A phenylalanine on a strand of the target, a PqqD family protein from Sphingomonadales, touches several heavy-chain residues of the starting antibody Fv at once. The light chain covers the neighboring strand residues and reaches onto the helices. Every structure and binding effect described here is computed, and none has been tested in the laboratory.

Target: MTGILNKCPDRFVETEIDDEIVVMDLESGNFFSLKDTALDIWRLVDGTRSPADIAAELANDYDVAESELADDVAAFLDEALTAGLLEAR

Starting Fv: VH: EVQLVQSGAEVKKPGSSVKVSCKASGGTFSNYQISWVRQAPGQGLEWMGVIASISGYTNYAQKFQGRVTITADESTSTAYMELSSLRSEDTAVYYCARRVQDENGRISTYWGQGTLVTVSS VL: NFMLTQPHSVSESPGKTVTISCTRSSGAKMGSHVQWYQQRPGSAPTTVIYEDSKRPSGVPDRFSGSIDSSSNSASLTISGLKTEDEADYYCQSYRIVSQFWVFGGGTKLTVL

In silico complex, binder last:
Amino acid sequence: MTGILNKCPDRFVETEIDDEIVVMDLESGNFFSLKDTALDIWRLVDGTRSPADIAAELANDYDVAESELADDVAAFLDEALTAGLLEAR
Amino acid sequence: EVQLVQSGAEVKKPGSSVKVSCKASGGTFSNYQISWVRQAPGQGLEWMGVIASISGYTNYAQKFQGRVTITADESTSTAYMELSSLRSEDTAVYYCARRVQDENGRISTYWGQGTLVTVSS
Amino acid sequence: NFMLTQPHSVSESPGKTVTISCTRSSGAKMGSHVQWYQQRPGSAPTTVIYEDSKRPSGVPDRFSGSIDSSSNSASLTISGLKTEDEADYYCQSYRIVSQFWVFGGGTKLTVL
Repeated sequence: MTGILNKCPDRFVETEIDDEIVVMDLESGNFFSLKDTALDIWRLVDGTRSPADIAAELANDYDVAESELADDVAAFLDEALTAGLLEAR
Repeated sequence: EVQLVQSGAEVKKPGSSVKVSCKASGGTFSNYQISWVRQAPGQGLEWMGVIASISGYTNYAQKFQGRVTITADESTSTAYMELSSLRSEDTAVYYCARRVQDENGRISTYWGQGTLVTVSS
Repeated sequence: NFMLTQPHSVSESPGKTVTISCTRSSGAKMGSHVQWYQQRPGSAPTTVIYEDSKRPSGVPDRFSGSIDSSSNSASLTISGLKTEDEADYYCQSYRIVSQFWVFGGGTKLTVL
């Protein structure tokens, strides 16, 4: 996936609790908590970044090689795209 | 507070089907997920699938795809797991596990007591 | 999907500390989405750790969880072992969005 990612705000609600965000998918009723790398990925989806941009920014923020994060970033984004919580433009 | 009560033990013949129920009592919540997990004698825990209460969304482990159906009746706070084409290796204790989100967003998980299903001729 | 590997058994004396490992197979890292369940003989599983290191109400603080990202593993540590801690312990993780669960094979803890 190479497109710029946007959240689909009509598809979920989110609630901050401590250092986490709990997301509920309004179509499936699934809910899950985001923290650590998943939360950082989620927060970087703002309509200006592709998956590659997200991986690069996190690698810079964490001071690690992009290759250490690429699988984590791709796995999370692919699930969120498949569920319809995100879209590519 | 929240208690999950499952239906009683069953003895089934090979080739038949079983439907196990899991009823929640106590507590108030509008959104939950039910996972079904089984445990054959002397074996570990094996996830079968999940249902989300609001939409009826389901996801099944590949091993059970085509034989398992998970449903929920929100009006009675009861979930069901039906397993068809039973074989002797389906003899197991079947558990429900309910995940709930409270009004503050906190997620909690509760387990049912288990239901023994024995498949024998 | 991924697999979780646990030792088949561990043992330790009352009052001591034991650690049970749970290692994720190759692929994406495990992250903080790990649960630990205790199952005594003849009983349903109960949650002792959820989401890495959190304890449900009623679980004593001698139960703790941790993640080691370098080895892609989670650990359950039980300090001050009591004979009542003798049980099977399962780690579990899940794919975050789809909620597809994966269990470890379980570890039998013997308290001698």

Numbering runs sequentially along each chain and follows no antibody scheme, and that phenylalanine is target F31.

The heavy-chain Q101L change is predicted to help binding. In CDR-H3, glutamine rests against target F31 alone, whereas leucine also reaches V22 and M24, a nonpolar patch that probably suits it better. The pose shifts, and heavy-chain R99 gains a hydrogen bond to the F31 backbone. This variant becomes the current lead.

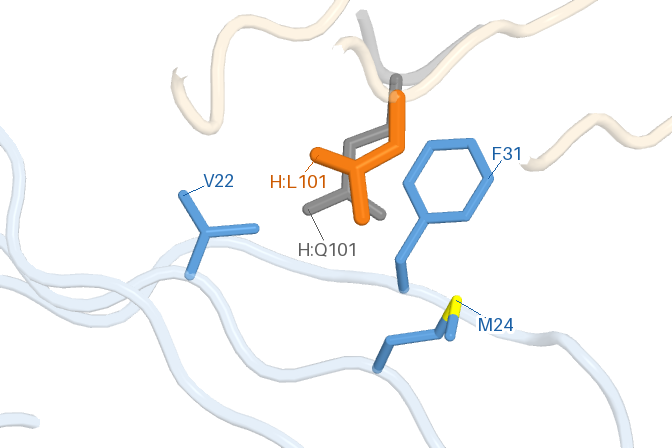
Heavy-chain Q101L, with the old side chain in gray, the new one in orange, and target V22, M24 and F31 in blue. Throughout, dashed lines are the polar contacts of just the one model drawn; the description keeps to bonds found in a majority of the models.

The heavy-chain I107Y variant is one to drop, with far worse predicted binding. Isoleucine in CDR-H3 lies against target F31, but with tyrosine the complex cannot be modeled reliably. The larger ring may not fit.

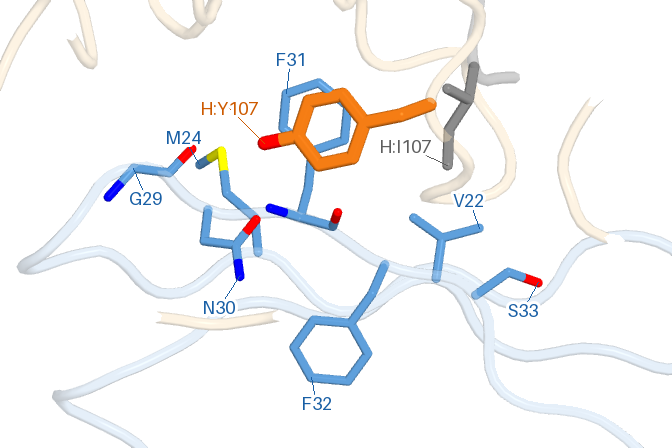
Heavy-chain I107Y laid onto the current lead's pose, near target V22, M24 and G29 through S33.

The thing to know about heavy-chain R99Y is that it greatly weakens the modeled interaction. This CDR-H3 arginine touches target F31 and bonds to its backbone. Tyrosine yields no dependable pose, so the cause stays uncertain, and the lead is unchanged.

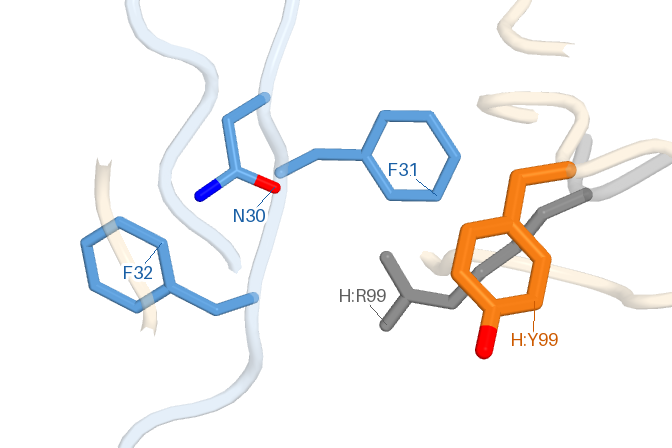
Heavy-chain R99Y laid onto the current lead's pose, beside target N30, F31 and F32.

With light-chain M30G, the binder is predicted to hold the target more firmly. The CDR-L1 methionine has no stable contact, and glycine only grazes target T37 and A38. Removing the side chain may let the Fv settle differently: in the shifted pose, heavy-chain R106 pairs with target D18, while light-chain K29 and H33 bond to target D72 and E20, respectively. The change is carried forward.

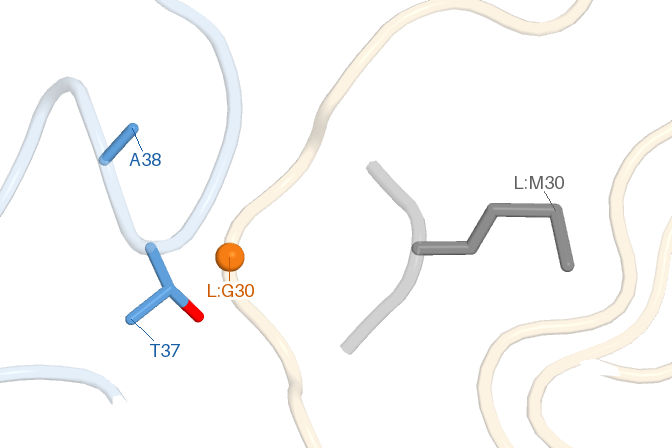
Light-chain M30G near target T37 and A38, with the old binder laid onto the new pose.

Light-chain H33Y and V97L together leave the predicted hold much looser than the current lead's. Tyrosine in CDR-L1 keeps histidine's contacts with target E20 and K35. Leucine in CDR-L3 keeps valine's packing but loses a backbone hydrogen bond to target E79, and light-chain S98 also loses its bond to E79. A disturbed CDR-L3 is plausible, though neither change can be blamed alone. Both are discarded.

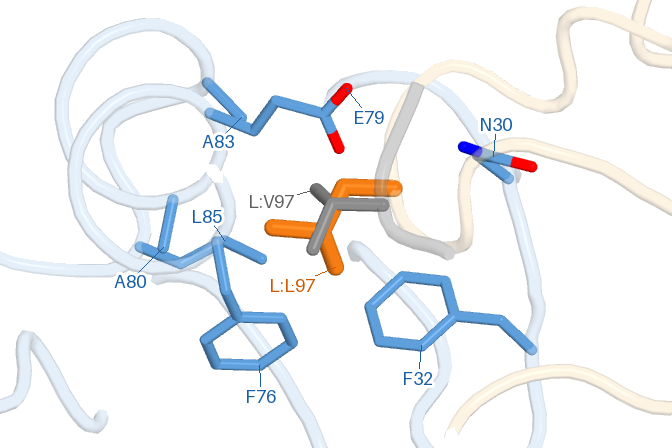
Light-chain V97L among target N30, F32, F76, E79 and A80.

The heavy-chain R106G change hurts predicted binding, so arginine stays. Its salt bridge to target D18 disappears, and glycine offers no contact in return. The cost could come from the lost charge pair or from a more flexible CDR-H3.

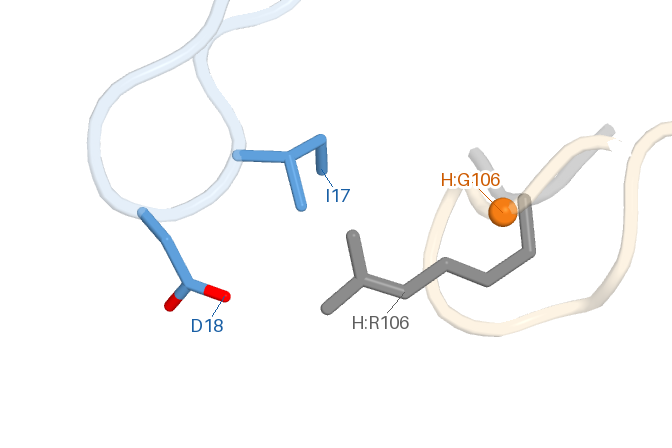
Heavy-chain R106G beside target I17 and D18.

The light-chain A28K and K29Y variant is a keeper, expected to bind better. Both CDR-L1 positions retain their backbone hydrogen bonds to target D72, and the tyrosine now lies against target T37, Y62, E68, L69 and D72. That added surface is a likely benefit, although the two changes are not tested separately. Both enter the current lead.

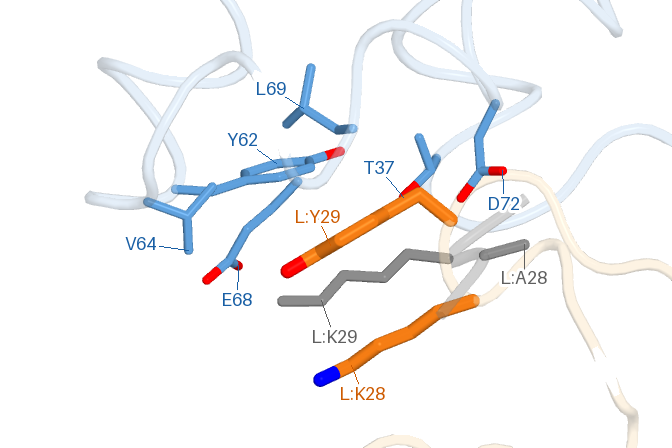
Light-chain A28K and K29Y with target T37, Y62, V64, E68, L69 and D72.

The thing to know about heavy-chain R99F is that it leaves the predicted interaction about the same. Phenylalanine gives up arginine's backbone bond and only brushes target F31, which suggests that the bond is dispensable. The contacts do not explain why tyrosine fares so much worse in an earlier lead. Arginine is retained.

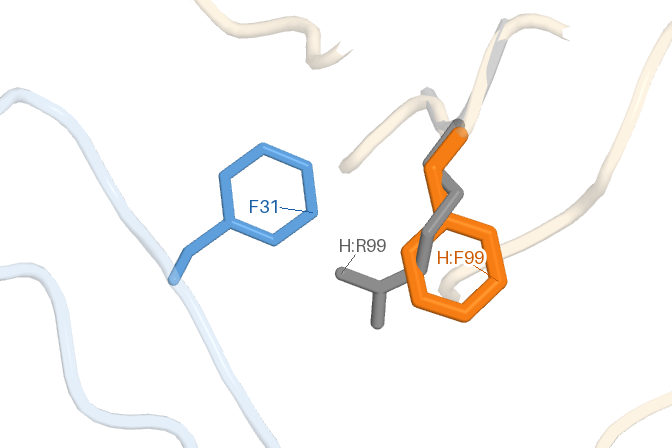
Heavy-chain R99F next to target F31.

With light-chain D52W and V97L, the modeled binder holds the target far less firmly. Tryptophan in CDR-L2 replaces a salt bridge to target K35 with a glancing touch, and leucine loses valine's backbone bond to target N30. Light-chain Y29 also moves off target T37, Y62 and E68 toward F76 and E79. Either change could be responsible, and neither is kept.

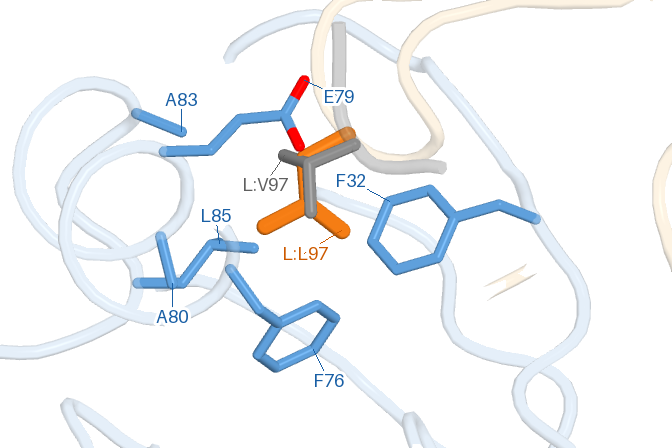
Light-chain V97L with target F32, F76, E79, A80, A83 and L85.

Light-chain R95T leaves the predicted hold about as it was. The CDR-L3 arginine forms a salt bridge with target E79, which threonine hardly reaches. The charge pair apparently contributes little, and the current lead stands.

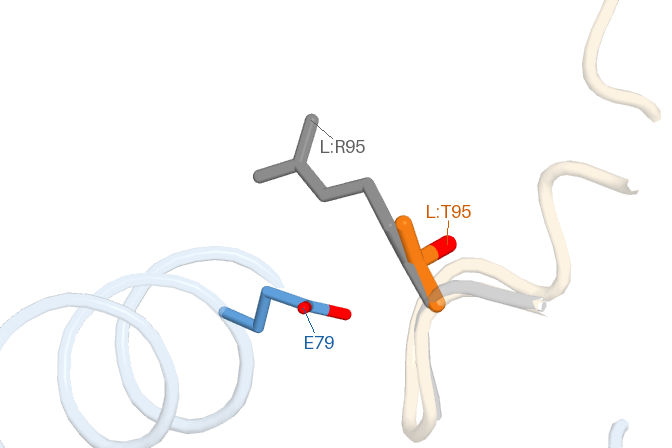
Light-chain R95T beside target E79.

The combination of heavy-chain L101V and light-chain D52Q badly hurts predicted binding and is set aside. The shorter valine keeps target F31 but loses V22, while glutamine gives up the salt bridge to target K35. Light-chain E51 picks up K35 without rescuing the variant. Lost packing and rearranged charges may both matter.

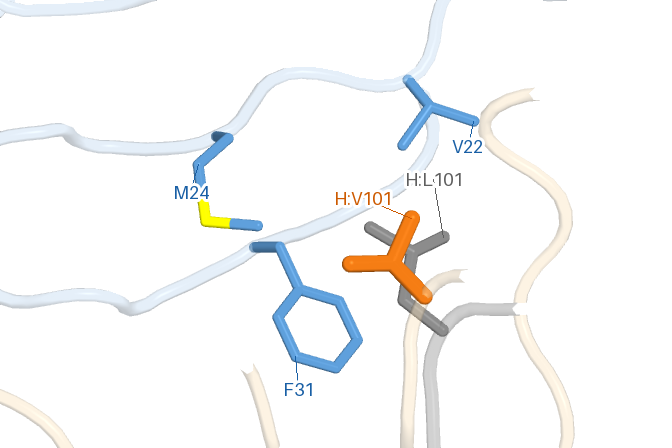
Heavy-chain L101V against target V22, M24 and F31.

The light-chain R95E variant brings no predicted gain or loss and is not adopted. It replaces the salt bridge to target E79 with two negative charges close together. Tolerance of even this reversal suggests that water screens the pair.

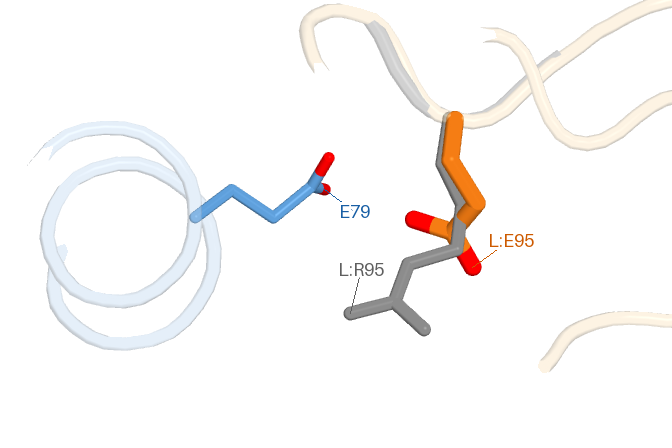
Light-chain R95E beside target E79.

The thing to know about heavy-chain R106N is that it leaves the computed interaction essentially alone, so the lead stays. Asparagine loses the salt bridge to target D18, just as glycine does. Glycine's penalty may therefore reflect loop flexibility more than charge, although the two are tested in different leads.

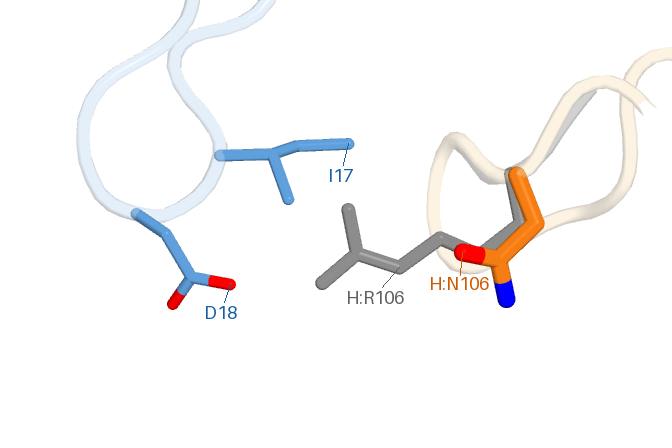
Heavy-chain R106N near target I17 and D18.

With heavy-chain N31S and light-chain G27L, the binder is expected to hold about as firmly. In CDR-H1, serine trades asparagine's contact with target M24 for one with F31, while heavy-chain R99 loses F31. In CDR-L1, leucine rests on target D72, which glycine only skims. Gains and losses may cancel, and neither change is taken up.

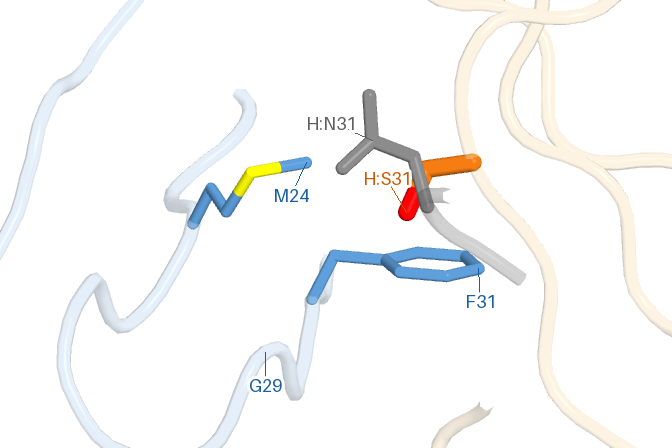
Heavy-chain N31S with target M24, G29 and F31.

Heavy-chain R99L and light-chain V97F leave the predicted hold tighter than the current lead's. Leucine stays against target F31 without arginine's hydrogen bond. Phenylalanine gives up valine's backbone bonds, keeps target F32, E79 and A80, and adds W42, F76 and L85. Filling this largely hydrophobic pocket plausibly outweighs the lost bonds, but the gain belongs to the pair, and both are kept.

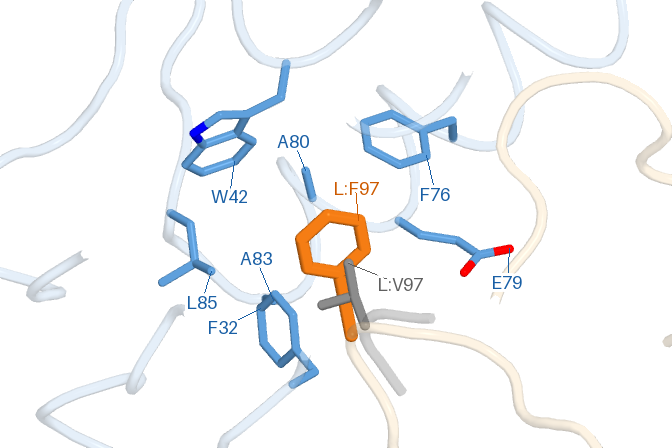
Light-chain V97F among target F32, W42, F76, E79, A80 and L85.

This variant is the best overall, with far better predicted binding than the start and a confidently modeled interface. It carries heavy-chain R99L and Q101L with light-chain A28K, K29Y, M30G and V97F.

Final Fv: VH: EVQLVQSGAEVKKPGSSVKVSCKASGGTFSNYQISWVRQAPGQGLEWMGVIASISGYTNYAQKFQGRVTITADESTSTAYMELSSLRSEDTAVYYCARLVLDENGRISTYWGQGTLVTVSS VL: NFMLTQPHSVSESPGKTVTISCTRSSGKYGGSHVQWYQQRPGSAPTTVIYEDSKRPSGVPDRFSGSIDSSSNSASLTISGLKTEDEADYYCQSYRIFSQFWVFGGGTKLTVL

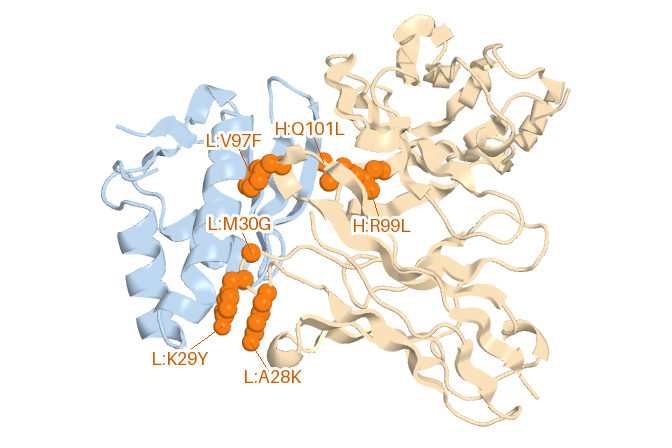
The final complex, with the target in pale blue, the binder in pale orange, and side chains that differ from the start as orange spheres.

The predictions favor nonpolar coverage of the target's two strand phenylalanines. Around target F31, that means aliphatic side chains: leucine at heavy-chain 101, long enough to reach target V22, isoleucine at 107, and leucine as one option at 99. At target F32 and the adjoining helical pocket, the best design places phenylalanine at light-chain 97. In CDR-L1, the models favor glycine at 30 and tyrosine at 29, accompanied by lysine at 28, with backbone bonds to target D72.

Aspartate at light-chain 52, facing target K35, seems worth preserving, although it is only ever replaced alongside another change. The salt bridges from light-chain 95 and heavy-chain 106 appear optional. The predictions argue against tyrosine at heavy-chain 99 or 107 and glycine at heavy-chain 106, and, on the evidence of paired changes alone, against leucine at light-chain 97, tyrosine at light-chain 33 and valine at heavy-chain 101.